Substitutions in a nanobody designed against ThiS

The target was the sulfur carrier protein ThiS from a Fulvivirga species: MDVSVNHESYQLDETINLQRLIERLDLSESGIAIAINNVIINRSDWRQTQLSDRDNILIIQAVQGG

The starting design was a nanobody of 123 residues: QVQLVESGGGLVQAGGSLRLSCTASGRTPSIVRMAWFRQAPGKERDRVSAIKIMFGNPWYHDSVKGRFTISRDNAKNTVYLQMNSLKPEDTAVYYCAAKTFSSDPDDDKYDYWGQGTQVTVSS

All structures and binding effects described here were computed, and none was measured. Numbering runs sequentially along each chain and follows no antibody scheme.

In the starting model, CDR1 residues Ser30, Val32 and Arg33 lay against target Tyr10, Leu25 and Asp26. CDR2 residues Lys52, Met54 and Phe55 covered target Leu25 to Leu27 and the strand from Ile59 to Gln61. CDR3 met the target helix bearing Arg20, Glu23 and Arg24, with Phe101 reaching across to Tyr10 and Leu12. Each round modified the incumbent, the best design so far, and was compared with it.

Round 1 tested Phe55Trp in CDR2, where the phenyl ring rested on target Leu27, Ile59, Ile60 and Gln61. The substitution was predicted to weaken the interaction. Tryptophan reached target Ile32 but left Ile60, while binder Arg33 and Met54 lost packing on target Asp26 and Leu25, respectively. The larger ring may have displaced its neighbours. Phe55 stayed.

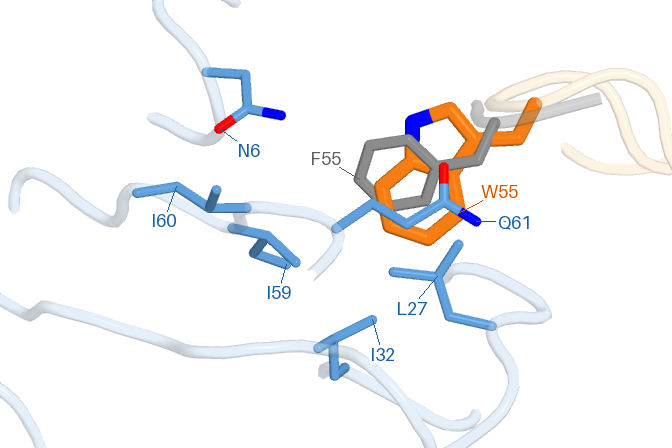
Phe55Trp near target Leu27, Ile32 and Ile59 to Gln61, with the old side chain gray, the new one orange and target residues blue. Throughout, dashed lines are the polar contacts of just the one model drawn; the text goes by what most predictions agree on, which may be fewer bonds.

Round 2 tested Ser102Asp in CDR3, where serine only grazed target Arg24. The variant was predicted to associate more readily than the incumbent. Aspartate formed a salt bridge with Arg24, probably supplying a charge partner that the neutral serine could not. This design became the incumbent.

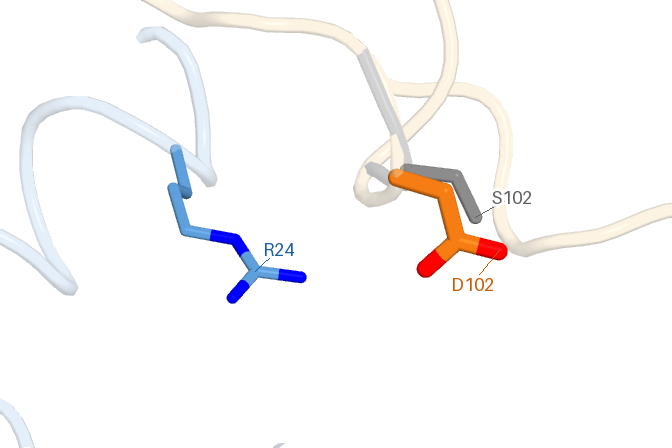
Ser102Asp beside target Arg24.

Round 3 combined Lys52Leu and Phe55Ile in CDR2. Lys52 lay against target Asp26 and hydrogen-bonded to Ser28, while Phe55 covered Leu27 and the Ile59 strand. The pair yielded a much looser predicted binder and was dropped. Leucine touched target Asp26 and Leu27 but could not make the hydrogen bond, and isoleucine touched only Leu27 and Ile32. Binder Met54 gained contacts around target Asn6, while Asp106 lost its salt bridge to target Arg20. The whole nanobody seemed to have shifted, and neither substitution could be blamed alone.

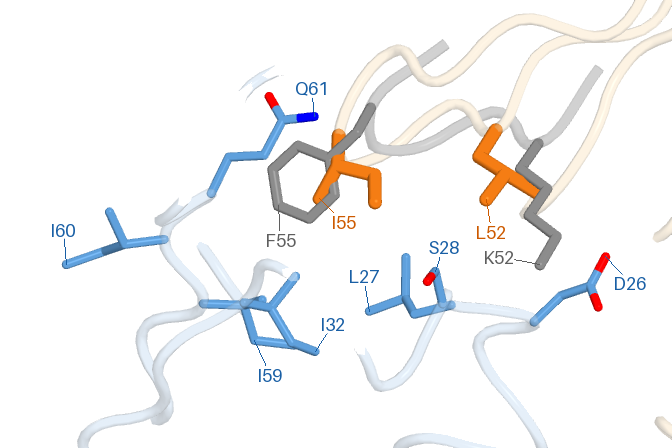
Lys52Leu and Phe55Ile near target Asp26 to Ser28, Ile32 and Ile59 to Gln61.

Round 4 tested Phe55Met, replacing the ring that spanned target Leu27 and Ile59 to Gln61. The prediction classed it as affinity-reducing. Methionine retained only Ile59 and Gln61, and binder Asn57 lost a hydrogen bond to Gln61. A flexible chain apparently covered this patch less well than a flat ring, so Phe55 remained.

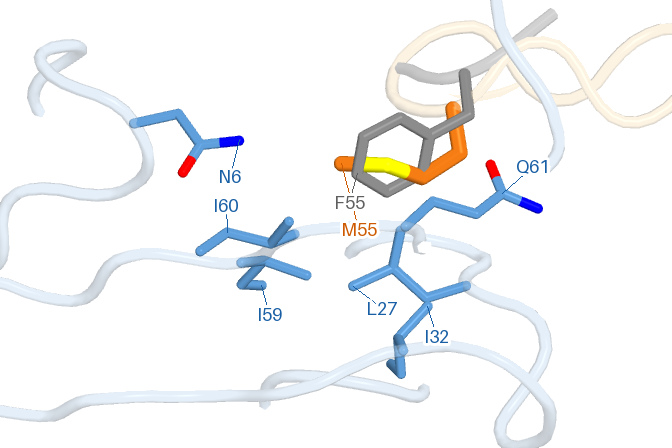
Phe55Met near target Leu27 and Ile59 to Gln61.

Round 5 tested Phe101Asn in CDR3. Phe101 nestled among target Tyr10, Leu12, Leu21, Arg24 and Leu25, with a backbone hydrogen bond to Arg24. The change greatly weakened the predicted interaction and was rejected. No reliable binding arrangement emerged, so new contacts could not be read. A small polar amide was probably a poor filler for this largely hydrophobic site.

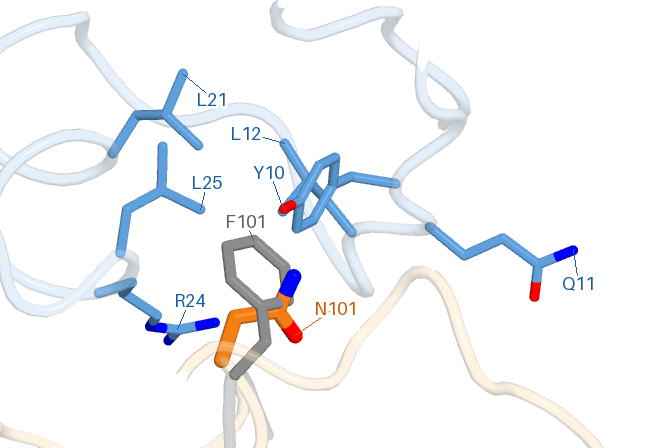
Phe101Asn among target Tyr10, Leu12, Leu21, Arg24 and Leu25.

Round 6 tested Pro105Glu in CDR3, where proline sat against target Arg20, Glu23 and Arg24. This variant was expected to associate less readily than the incumbent. Glutamate found no lasting contact despite the nearby arginines, and binder Lys52 lost its bond to target Ser28. Proline, which was kept, may have both fitted the helix surface and stiffened the loop.

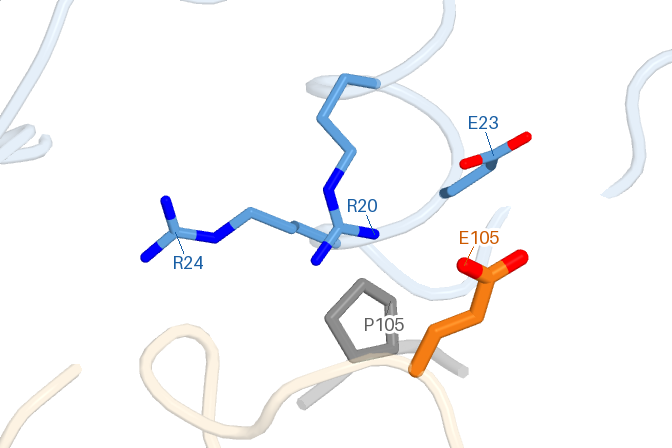
Pro105Glu beside target Arg20, Glu23 and Arg24.

Round 7 combined Ser30His in CDR1 with Asn57Gln in CDR2. Ser30 touched target Tyr10, and Asn57 hydrogen-bonded to target Gln61. Together they yielded a tighter predicted binder. Histidine lay against target Glu8 and Tyr10 and hydrogen-bonded to Glu8 and the Ser9 backbone, whereas glutamine only brushed Gln61. The contacts pointed to the polar ring of histidine, although neither substitution was tested alone. Both joined Asp102 in the new incumbent.

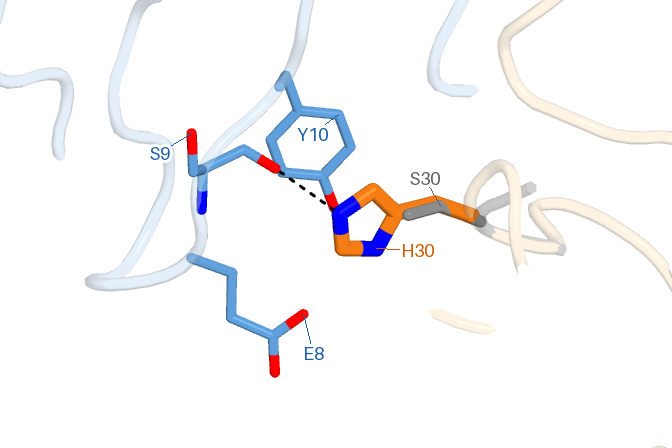
Ser30His beside target Glu8, Ser9 and Tyr10.

Round 8 tested Val32Ile in CDR1, where valine touched target Leu25 and Asp26. The computed effect was affinity-reducing, and valine stayed. Isoleucine touched the same two residues, so the contacts did not explain the result.

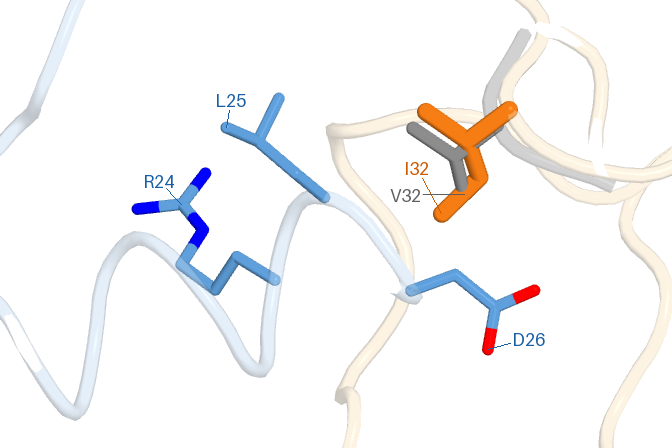
Val32Ile beside target Arg24, Leu25 and Asp26.

Round 9 combined Arg33Ile in CDR1 with Phe55Lys in CDR2. Arg33 formed a salt bridge with target Asp26, and Phe55 lay across Leu27 and the Ile59 strand. The pair was predicted to weaken the interaction severely and was discarded. The model could not place the nanobody with confidence. Removing a charge pair and putting a charge on a hydrophobic patch were both plausible causes.

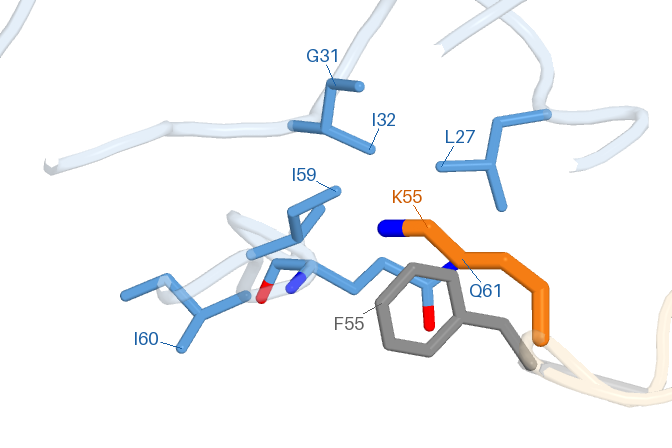
Phe55Lys, laid onto the earlier design's pose, near target Leu27, Ile32 and Ile59 to Gln61.

Round 10 combined Phe101Asp and Asp106Pro in CDR3. Phe101 filled the site between target Tyr10 and the helix, while Asp106 paired with target Arg20 and lay near the like-charged Glu23. The variant was predicted to associate far less readily, leaving the incumbent in place. Its position on the target was uncertain. A charge at the hydrophobic site would be costly, consistent with round 5, but proline also removed a salt-bridge partner and could have distorted the loop.

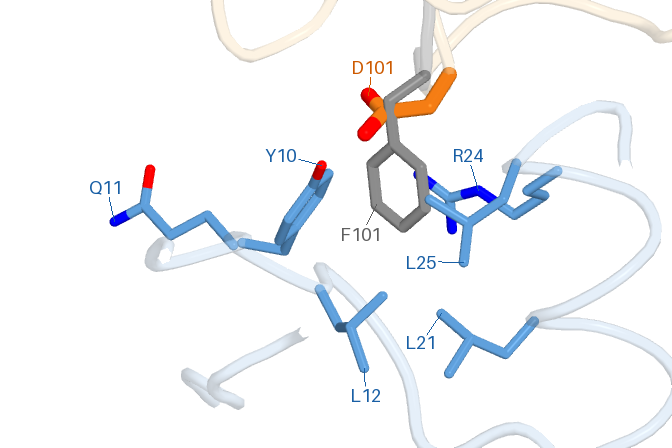
Phe101Asp, laid onto the earlier design's pose, among target Tyr10, Leu12, Leu21, Arg24 and Leu25.

Round 11 combined His30Ser and Asp102Glu. Binder His30 engaged target Glu8, Ser9 and Tyr10, and Asp102 paired with target Arg24. These changes yielded a looser predicted binder and were not kept. Serine held no consistent contact and glutamate scarcely reached Arg24, although binder Asp104 gained a salt bridge to target Arg20. Either loss could have mattered, but keeping the negative charge at position 102 had not sufficed to keep its bridge.

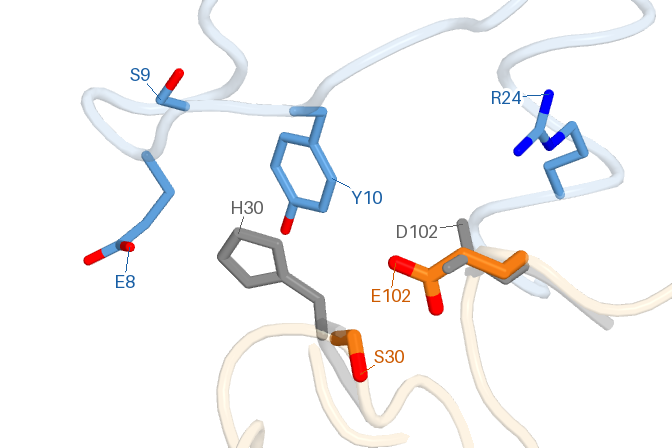
His30Ser and Asp102Glu with target Glu8, Ser9, Tyr10 and Arg24.

Round 12 tested Phe55Tyr, adding a hydroxyl to the ring on target Leu27 and Ile59 to Gln61. The modelled effect was affinity-reducing. Tyrosine kept Leu27 and Gln61 and hydrogen-bonded to the Ile59 backbone, but no longer packed against Ile59 or Ile60. Binder Asp104 again paired with target Arg20. The polar gains apparently did not repay the lost packing, and Phe55 was retained.

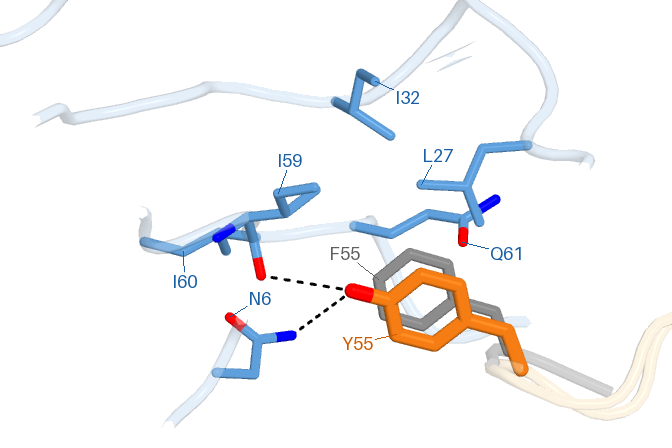
Phe55Tyr near target Leu27 and Ile59 to Gln61.

Round 13 combined Val32Leu and Asp102Tyr. Binder Val32 touched target Leu25 and Asp26, and Asp102 bridged to target Arg24. The predicted interaction became much weaker, and both were dropped. Leucine kept only Leu25, and tyrosine traded the bridge for a hydrogen bond to the target Gln11 backbone. Binder Lys52 switched its hydrogen bond from target Ser28 to the Asp26 backbone, and binder Arg33 and Met54 lost some packing. Crowding and the missing charge pair may both have contributed.

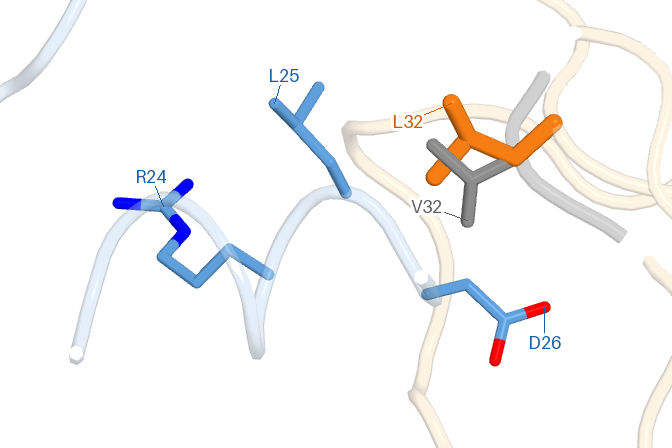
Val32Leu beside target Arg24, Leu25 and Asp26.

Round 14 tested Lys52His, where lysine lay against target Asp26 and hydrogen-bonded to Ser28. The variant was expected to associate less readily, so lysine stayed. Histidine touched target Asp26 and Leu27 and bonded to the Leu25 and Asp26 backbone. Binder Arg33 also gained a backbone bond to Asp26, but Val32, Arg33 and Met54 each lost packing along this stretch. The long, charged lysine probably suited the acidic loop better.

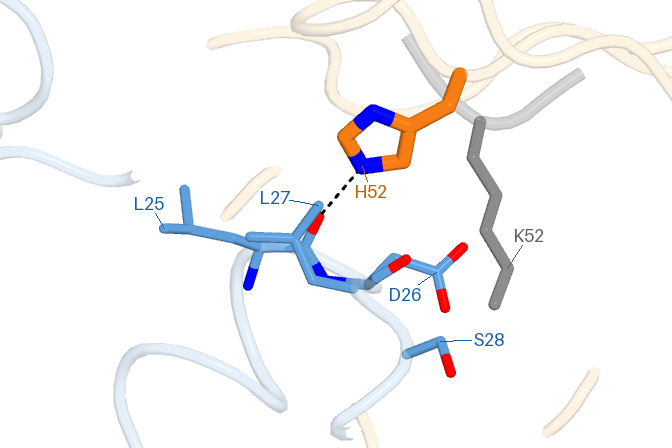
Lys52His beside target Leu25 to Ser28.

Round 15 tested Phe55Ser, removing the ring from target Leu27 and Ile59 to Gln61. It yielded a looser predicted binder and was set aside. Serine only skimmed Leu27 and Gln61, and was presumably too small to cover the patch. Binder Lys52 lost its bond to target Ser28, while Asp104 gained the bridge to target Arg20.

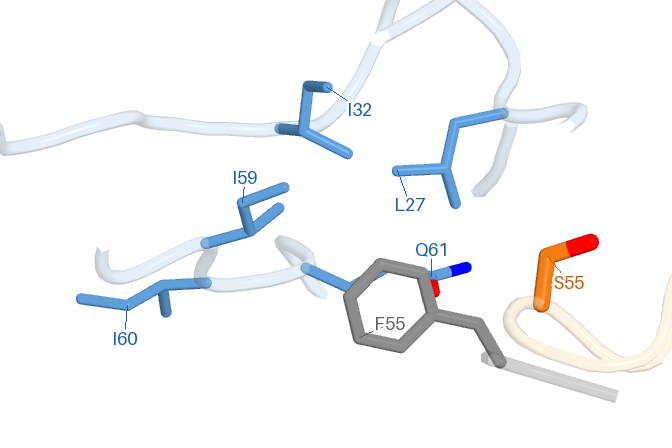
Phe55Ser near target Leu27 and Ile59 to Gln61.

Round 16 combined Phe55Tyr and Asp106Gly. Binder Phe55 covered target Leu27 and the Ile59 strand, and Asp106 paired with target Arg20. The prediction classed the pair as strongly affinity-reducing, and the incumbent stood. Tyrosine hydrogen-bonded to target Asn6 and the Ile59 backbone and touched Leu27, Ile59 and Gln61, while glycine made no stable contact. Phe55Tyr alone had cost less in round 12, suggesting that Asp106 was useful despite its closeness to target Glu23.

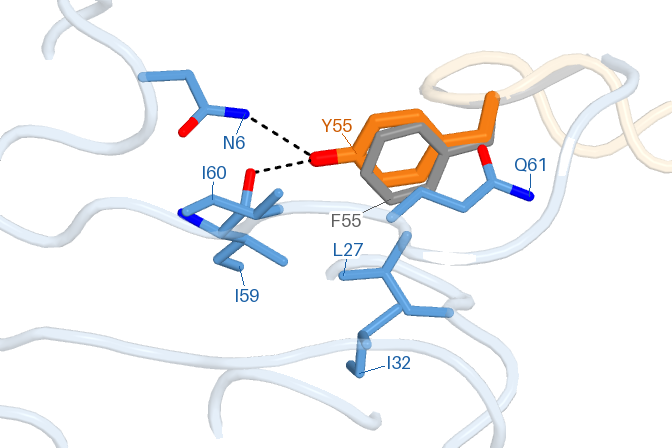
Phe55Tyr near target Asn6, Leu27 and Ile59 to Gln61.

The best design overall came from round 7 and carried Ser30His, Asn57Gln and Ser102Asp. It had a confidently modelled interface and was predicted to bind far better than the starting design.

Final sequence: QVQLVESGGGLVQAGGSLRLSCTASGRTPHIVRMAWFRQAPGKERDRVSAIKIMFGQPWYHDSVKGRFTISRDNAKNTVYLQMNSLKPEDTAVYYCAAKTFDSDPDDDKYDYWGQGTQVTVSS

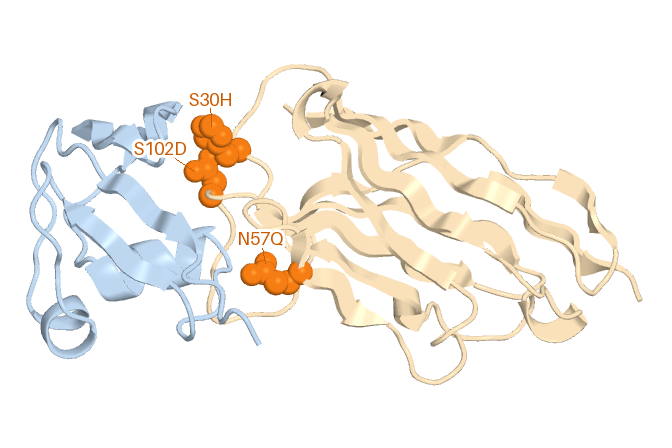
The final complex, with the target pale blue, the binder pale orange and side chains that differ from the start as orange spheres.

The predictions favored phenylalanine at two hydrophobic sites: binder position 101 between target Tyr10 and the helix, and position 55 across Leu27 and the Ile59 strand. Around them, they favored aspartates at 102 and 106 facing target Arg24 and Arg20, with Pro105 against the helix. At the loop bearing target Asp26, they favored a compact Val32 and the positive Arg33 and Lys52. Histidine at 30 appeared to suit the strand from target Glu8 to Tyr10, though it was only introduced together with Gln57.

The predictions argued against polar or charged replacements for either phenylalanine, and at 55 even against the other aromatic and hydrophobic residues tried. They also disfavored larger side chains at 32, losing the salt bridges, and gaining hydrogen bonds at the expense of existing packing.